# Reading an antibody interface with MIX23, swap by swap

The starting design is an antibody Fv that sits against a largely helical surface of its target, Protein MIX23.

Target sequence: MDLTQRVECADFQLFQANLKVMRDIDDKIINTLNSKLPTNFSRNDVNPSTTCKELFTELSSTYAHREKVIKGCITLSANRIKLLAGEKDADPDNASILKDLRKEQTKLRMLQSELGVEEVVKERSLKVFQERCRAYYKP

Starting design: VH: QITLKESGPTLVKPTQTLTLTCTFSGFDFSLLRRAMSWIRQPPGKALEWLASILTDDYKYNNPSLKSRLTVTKDTSKNQVVLTMTNMDPVDTATYYCARGRIGFLYRYFLDVWGQGTLVTVSS VL: DIQMTQSPSSLSTSVGDRVTITCRASQGISDYLAWYQQKPGKAPKLLIYAADNLESGVASRFSGSGSGTDFTFTISSLQPEDVATYFCQQGYSESLTFGQGTKLEIK

In silico complex, binder last:
Amino acid sequence: MDLTQRVECADFQLFQANLKVMRDIDDKIINTLNSKLPTNFSRNDVNPSTTCKELFTELSSTYAHREKVIKGCITLSANRIKLLAGEKDADPDNASILKDLRKEQTKLRMLQSELGVEEVVKERSLKVFQERCRAYYKP
Amino acid sequence: QITLKESGPTLVKPTQTLTLTCTFSGFDFSLLRRAMSWIRQPPGKALEWLASILTDDYKYNNPSLKSRLTVTKDTSKNQVVLTMTNMDPVDTATYYCARGRIGFLYRYFLDVWGQGTLVTVSS
Amino acid sequence: DIQMTQSPSSLSTSVGDRVTITCRASQGISDYLAWYQQKPGKAPKLLIYAADNLESGVASRFSGSGSGTDFTFTISSLQPEDVATYFCQQGYSESLTFGQGTKLEIK
């Protein structure tokens, strides 16, 4: 799978799969911090402060972008719920509208949960960064 | 300090092959996934992307230049090399190497650039 | 290839003025757009990445917005050192493409 493929809110199963792949990439960055950093710091052509700044920029930009995408999806889903609720009011016994409304409400709840998971992942990753880089770079 | 420096000939005759080397320092190309890209700018004209090579050796070439471009890397020398065949006077430009940051949802944005080297193609 | 069209091609304005430059993509590119500043005889410098993120060390008077096909670059209060050509670049596809540039001058 091309890891640079775009996340689309309309295909929620694909969106969730891409989040999982992205979070596995976070684990690889953390493993790099723990396993490769001592070897990297022994190189005389690379400044540890520059390396730590680069790692922080990578973590920060990754989380900021992912949060932005999830929040965008939440907004789209909330707007669709508003529209479906209006259609329900106009045609209250329409089983198709009721089904779509329940499905979208479930999707919104899951998106909000994914945003909570992001906060936990971010906090974990930044703690590891601090432990490995505090002597070299403080954001 | 992260630096990139282009080196190679400044004058090339039509039909010859151009070889440019980008030497980089101040970062570990294997630590985080990055792209090294070649971009050119004819005098007074827009930037044109030529080719990129990633940390994992995956390569992209500008399709409008077809098979004229080859990009390789030698991480032991901190170098990326562009080869461009069948040079023509229209290829006269300043050639830059640049580093790209790549995230899962980003292709790349070029965050560090070399100073550039002017390559003139003439008889 | 994704075509990037900038507007205007040149702009002359006064120190302290708000400057707005637009960039339009020929297809949706989400927020995978960057803005660069290029001063005469120099390499471009990254100012904005992912449509609206300010690159580290870049002055806060620079900003970007947009998603999809329409993007805007703004200088809130033009300074003399901002005289340059500004380029947008899409990072959506494997084939990077740049806008044709906007030359900014002080009148």

Numbering runs sequentially along each chain. Binder residues are marked VH or VL, and unmarked residues belong to the target.

VH Arg34 forms salt bridges with Glu54 and Glu58, and VH Arg99 also pairs with Glu54. VH Leu31 rests on Thr32, while VH Phe104 lies against Leu3, Val21, Met22 and Ile25. VL Asp31 and VL Asp52 both pair with Lys68.

Each step ranks a variant against the current lead, the best design so far. All structures and binding effects here come from computation rather than experiment.

## Step 1: VH p.Arg34Tyr

With VH p.Arg34Tyr, predicted affinity falls sharply. This CDR-H1 arginine bridges Glu54 and Glu58, and tyrosine has no positive charge to offer them. Losing those salt bridges is the likely cause, although the variant cannot be placed reliably on the target.

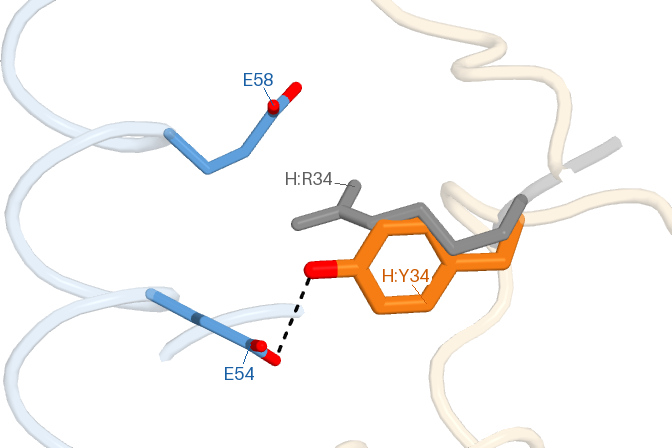
VH p.Arg34Tyr beside Glu54 and Glu58, with the old side chain gray, the new one orange and target residues blue. Here and below, any dashes link polar atoms that lie close in one sampled model; the discussion ignores those that don't recur across predictions.

## Step 2: VH p.Arg33Thr and VL p.Asp52Glu

Predicted affinity falls when VH p.Arg33Thr accompanies VL p.Asp52Glu. VH Arg33 has no consistent partner, whereas VL Asp52 pairs with Lys68. Glutamate keeps the charge but adds a methylene, which might misalign that pair. With an uncertain pose, neither swap can be singled out.

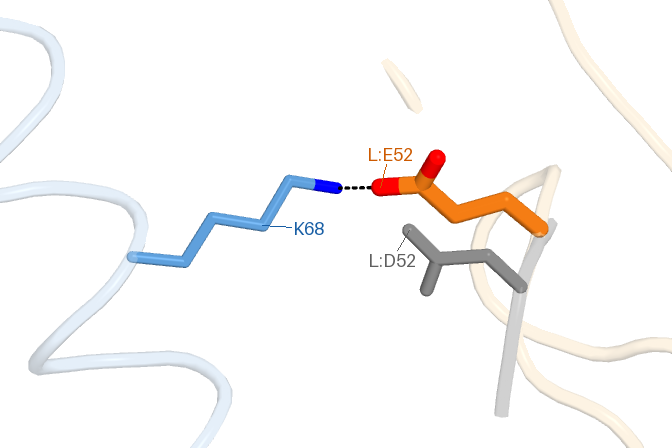
VL p.Asp52Glu beside target Lys68.

## Step 3: VH p.Phe104Trp and VL p.Ser93Gln

This step combines VH p.Phe104Trp with VL p.Ser93Gln, and predicted affinity falls. VH Phe104 occupies a hydrophobic patch and shares a backbone hydrogen bond with Thr4; VL Ser93 makes no lasting contact. Tryptophan may be too bulky for the patch, but the paired swaps and an unresolved binding mode leave that open.

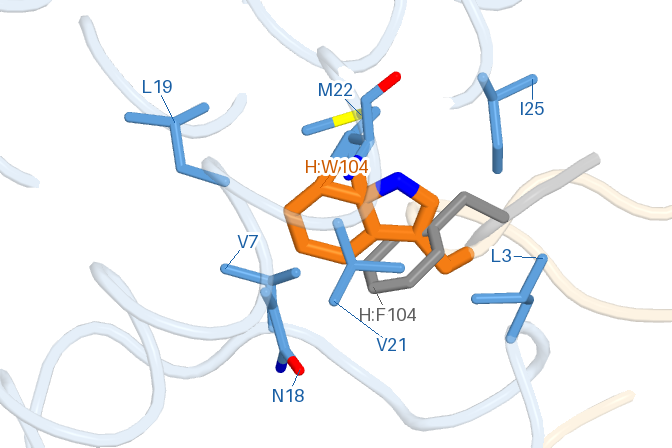
VH p.Phe104Trp among target residues including Leu3, Val21, Met22 and Ile25.

## Step 4: VH p.Leu31Ser

VH p.Leu31Ser brings a large fall in predicted affinity. Leucine covers Thr32, and a small, polar serine probably cannot replace that nonpolar surface. The variant's own contacts are too uncertain to describe.

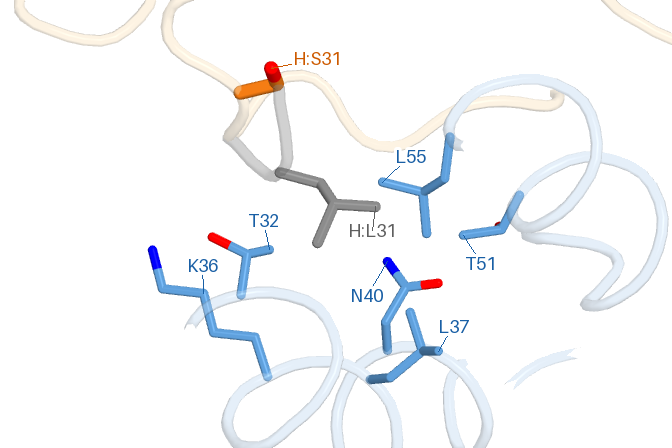
VH p.Leu31Ser laid onto the earlier design's pose, near Thr32, Lys36, Asn40 and Leu55.

## Step 5: VL p.Asn53Leu

With VL p.Asn53Leu, predicted affinity rises, and this variant becomes the current lead. The CDR-L2 asparagine has no regular partner, but leucine settles against Ala64 and His65, plausibly burying more nonpolar surface.

The pose also shifts, so the benefit may not be purely local. VL Asp31 gains packing with His65 and VL Asp52 with Lys68, while VH Phe104 leaves Ile25.

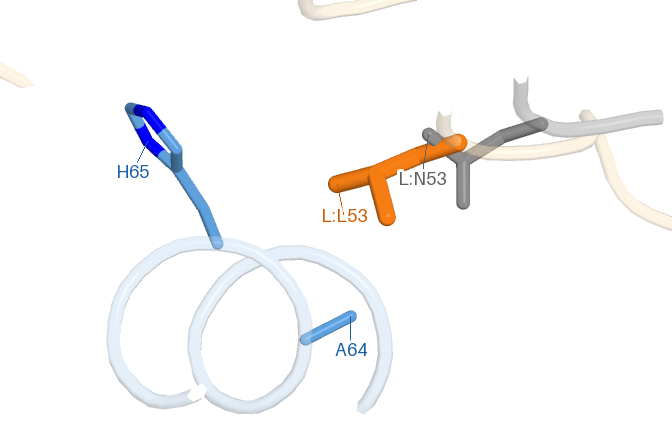
VL p.Asn53Leu beside target Ala64 and His65.

## Step 6: VL p.Asp31Lys

Predicted affinity falls with VL p.Asp31Lys. Aspartate hydrogen-bonds to His65 and forms a salt bridge with Lys68; lysine loses both and only grazes Thr4. Repulsion from Lys68 is a reasonable explanation. The binder moves, pairing VH Arg33 with Asp26 but losing contacts that include those of VH Ile2 with Thr50 and Glu54.

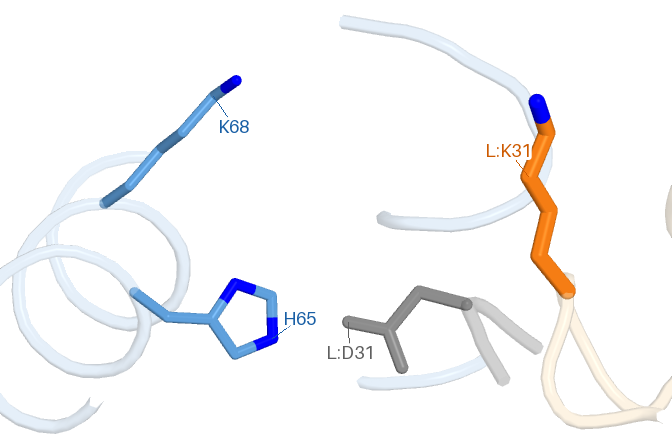
VL p.Asp31Lys with target His65 and Lys68.

## Step 7: VH p.Arg101His and VL p.Tyr92Met

Together, VH p.Arg101His and VL p.Tyr92Met make predicted affinity fall. The VH swap trades packing against Thr57 for a hydrogen bond to Glu58, while neither side chain at VL 92 engages the target steadily. Arginine's reach and charge may suit this acidic region better, though its effect is not isolated.

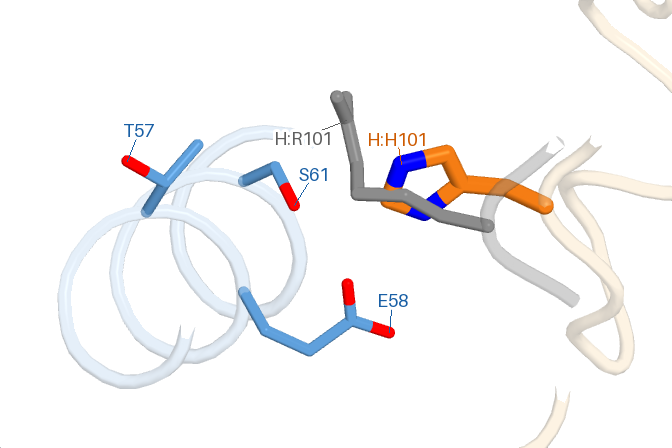
VH p.Arg101His near Thr57, Glu58 and Ser61.

## Step 8: VH p.Arg107His

VH p.Arg107His leaves predicted affinity about level. The arginine pairs with Asp2 in the starting design but has no stable contact in the current lead, and histidine finds none either, which probably explains the tolerance. The swap is not kept.

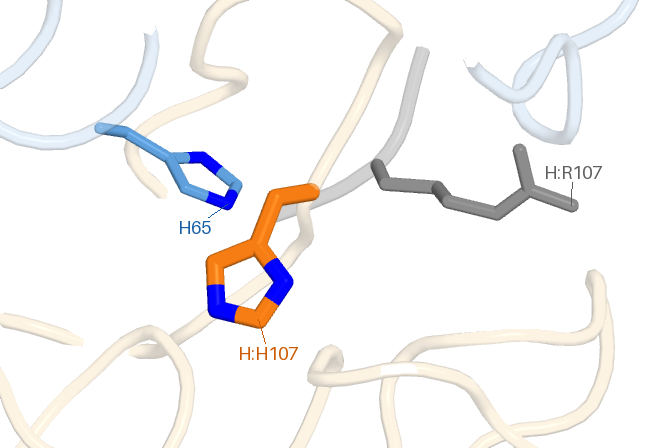
VH p.Arg107His near His65, with the old binder laid onto the new pose.

## Step 9: VL p.Ala50Asp and VL p.Leu53Lys

Predicted affinity holds roughly steady under VL p.Ala50Asp plus VL p.Leu53Lys. VL Ala50 touches His65 and hydrogen-bonds to Lys68 through its backbone, and VL Leu53 covers Ala64 and His65. Neither replacement keeps a dependable contact.

The binder repositions, giving up some other contacts but gaining salt bridges from VH Asp28 to Lys36 and VH Arg33 to Asp26. These may offset the losses. The current lead stays.

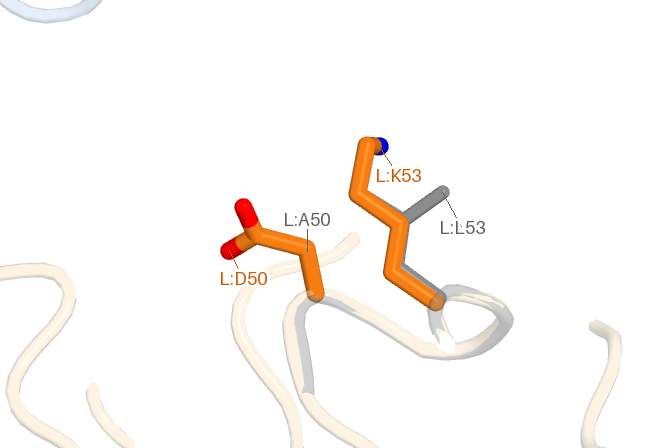
VL p.Leu53Lys and VL p.Ala50Asp, with the old binder laid onto the new pose and no target residue close enough to draw.

## Step 10: VH p.Arg101Thr and VL p.Tyr49Asn

When VH p.Arg101Thr joins VL p.Tyr49Asn, predicted affinity falls steeply. The arginine lies on Thr57 and the framework tyrosine on Ser61, about a helical turn apart. Both replacements are shorter and may fail to reach the helix, but no trustworthy pose shows which matters more.

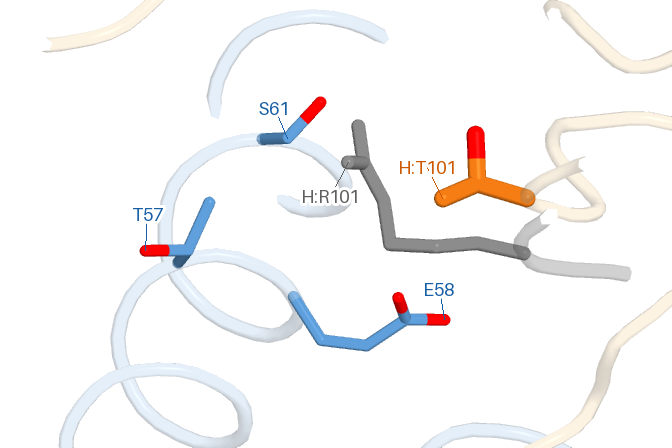
VH p.Arg101Thr near Thr57, Glu58 and Ser61.

## Step 11: VH p.Phe27Arg

After VH p.Phe27Arg, predicted affinity falls a long way. Phenylalanine only brushes Val46 and Glu54, and the variant's placement is unclear, so contacts do not explain the loss. An aromatic residue here often supports the fold of CDR-H1, which arginine might disturb.

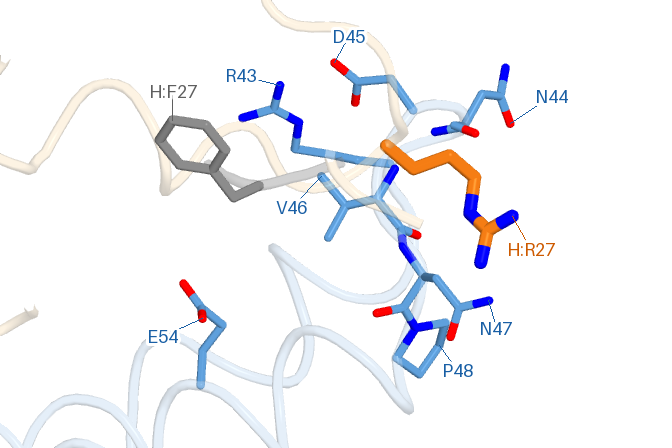
VH p.Phe27Arg laid onto the earlier design's pose, near Arg43, Val46 and Glu54.

## Step 12: VH p.Arg33Lys and VL p.Asp31Met

Pairing VH p.Arg33Lys with VL p.Asp31Met produces a large fall in predicted affinity. VH Arg33 merely skims Ile25, and lysine preserves its charge. Methionine cannot reproduce the polar bonds from VL Asp31 to His65 and Lys68. That makes it the likelier cause, though it is not tested alone and no reliable pose emerges.

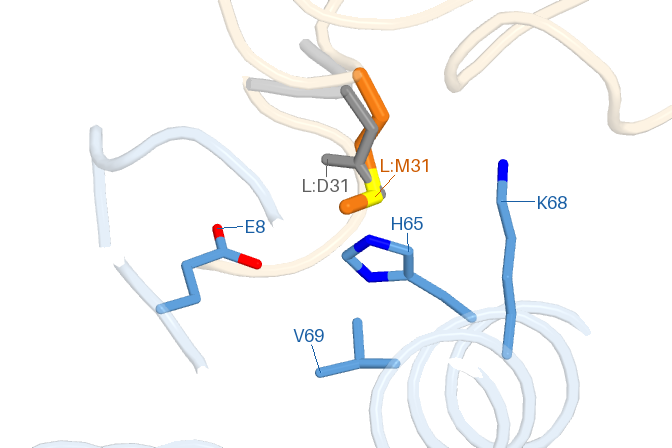
VL p.Asp31Met with Glu8, His65, Lys68 and Val69.

## Step 13: VH p.Arg107His and VL p.Asp31Glu

Predicted affinity falls with VH p.Arg107His and VL p.Asp31Glu. The VH swap again makes no steady contact and is neutral alone in step 8, which points toward the glutamate. It keeps the hydrogen bond to His65 and the salt bridge to Lys68, but loses packing against that lysine. Length therefore appears to matter as well as charge.

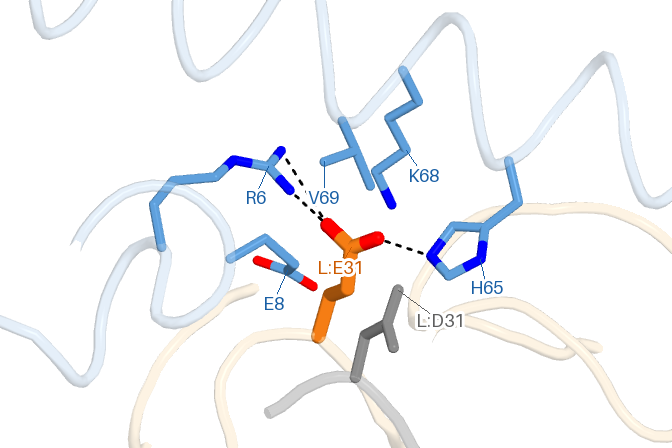
VL p.Asp31Glu among target residues including Glu8, His65 and Lys68.

## Step 14: VH p.Leu32Phe and VH p.Gly103Leu

When VH p.Leu32Phe joins VH p.Gly103Leu, predicted affinity rises sharply, and both enter the current lead. VH Leu32 touches Leu55 and Glu58, whereas the broader phenylalanine spreads over Thr51, Glu54 and Leu55. In CDR-H3, leucine reaches His65 where glycine has no steady contact, and VL Asp31 gives up its packing there. Fuller coverage of the helical surface probably helps, but neither swap can take sole credit.

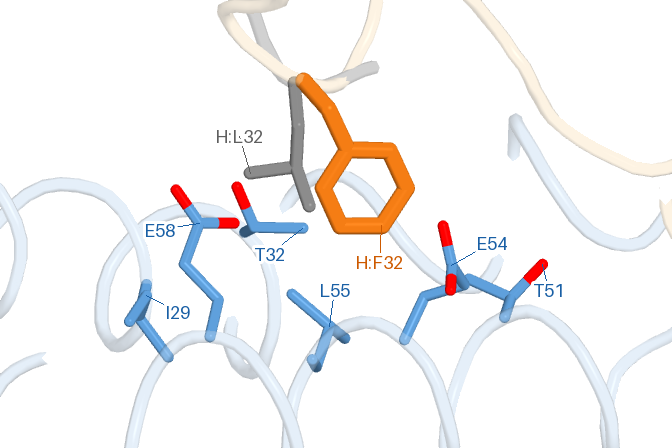
VH p.Leu32Phe among target residues including Thr51, Glu54, Leu55 and Glu58.

## Step 15: VH p.Leu103Met

With VH p.Leu103Met, predicted affinity is essentially unchanged. Methionine leans on His65 as leucine does, consistent with their similar size and nonpolar character. The current lead keeps leucine.

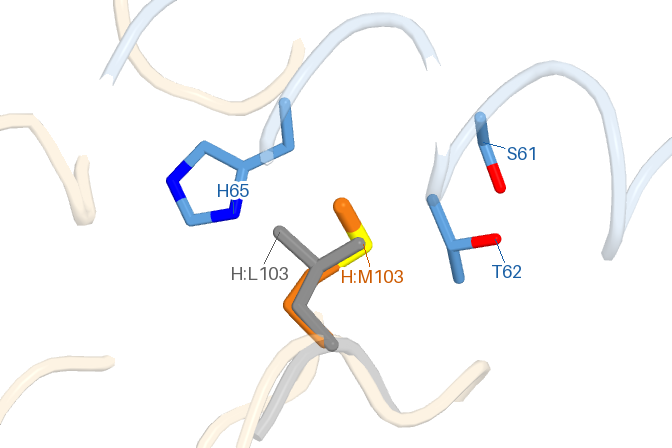
VH p.Leu103Met beside Ser61, Thr62 and His65.

## Step 16: VH p.Leu103Thr

VH p.Leu103Thr leaves predicted affinity much the same and is not carried forward. Threonine touches Ser61 and His65 and hydrogen-bonds to the latter. As the pose shifts, the VH Gly26 backbone bonds to Asp45, VH Leu31 trades Thr32 for Phe41, and VH Phe104 leaves Asn18 and Val21. Gains and losses may cancel.

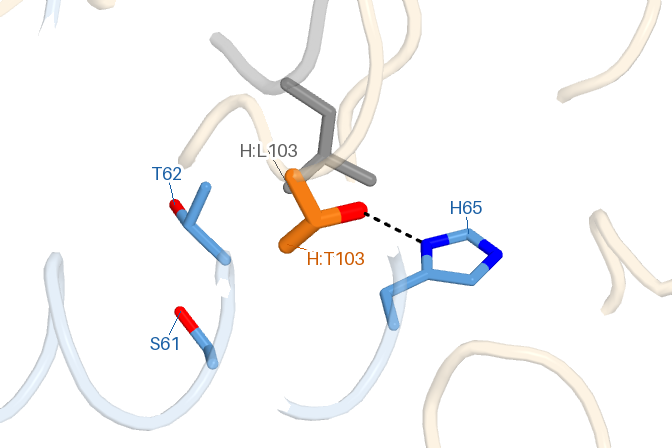
VH p.Leu103Thr beside Ser61, Thr62 and His65.

## The resulting design

The best design of the series carries VL p.Asn53Leu, VH p.Leu32Phe and VH p.Gly103Leu. Its predicted affinity is far above that of the start, and its interface is modelled with moderate confidence.

Final design: VH: QITLKESGPTLVKPTQTLTLTCTFSGFDFSLFRRAMSWIRQPPGKALEWLASILTDDYKYNNPSLKSRLTVTKDTSKNQVVLTMTNMDPVDTATYYCARGRILFLYRYFLDVWGQGTLVTVSS VL: DIQMTQSPSSLSTSVGDRVTITCRASQGISDYLAWYQQKPGKAPKLLIYAADLLESGVASRFSGSGSGTDFTFTISSLQPEDVATYFCQQGYSESLTFGQGTKLEIK

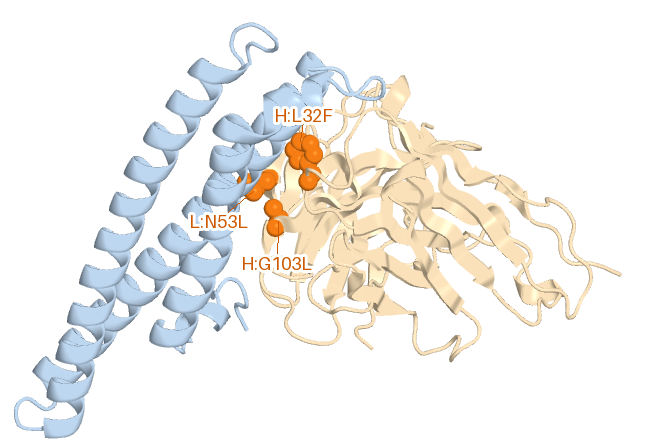
The whole final complex, with the target pale blue, the binder pale orange and side chains that differ from the start as orange spheres.

## What MIX23 wants from a binder

The predictions favor complementary charge in two regions. Glu54 and Glu58 suit arginine at VH 34, supported by VH Arg99. Lys68 suits short acidic side chains, with aspartate preferred at VL 31 and, less certainly, at VL 52.

They also favor nonpolar coverage: leucine at VH 31 against Thr32, leucine at VL 53 against Ala64 and His65, and phenylalanine at VH 32 over Leu55 combined with a VH 103 side chain that reaches His65. Leucine, methionine and threonine serve about equally at VH 103. VH 107 tolerates histidine, and VL Asp50 with VL Lys53 is tolerated in a shifted pose. Evidence from paired swaps supports keeping VH Arg101, VH Phe104 and VL Tyr49.

The predictions argue against removing the charge at VH 34, reversing or lengthening the acid at VL 31, placing a small polar residue at VH 31, or putting arginine in place of VH Phe27, however lightly that ring touches the target.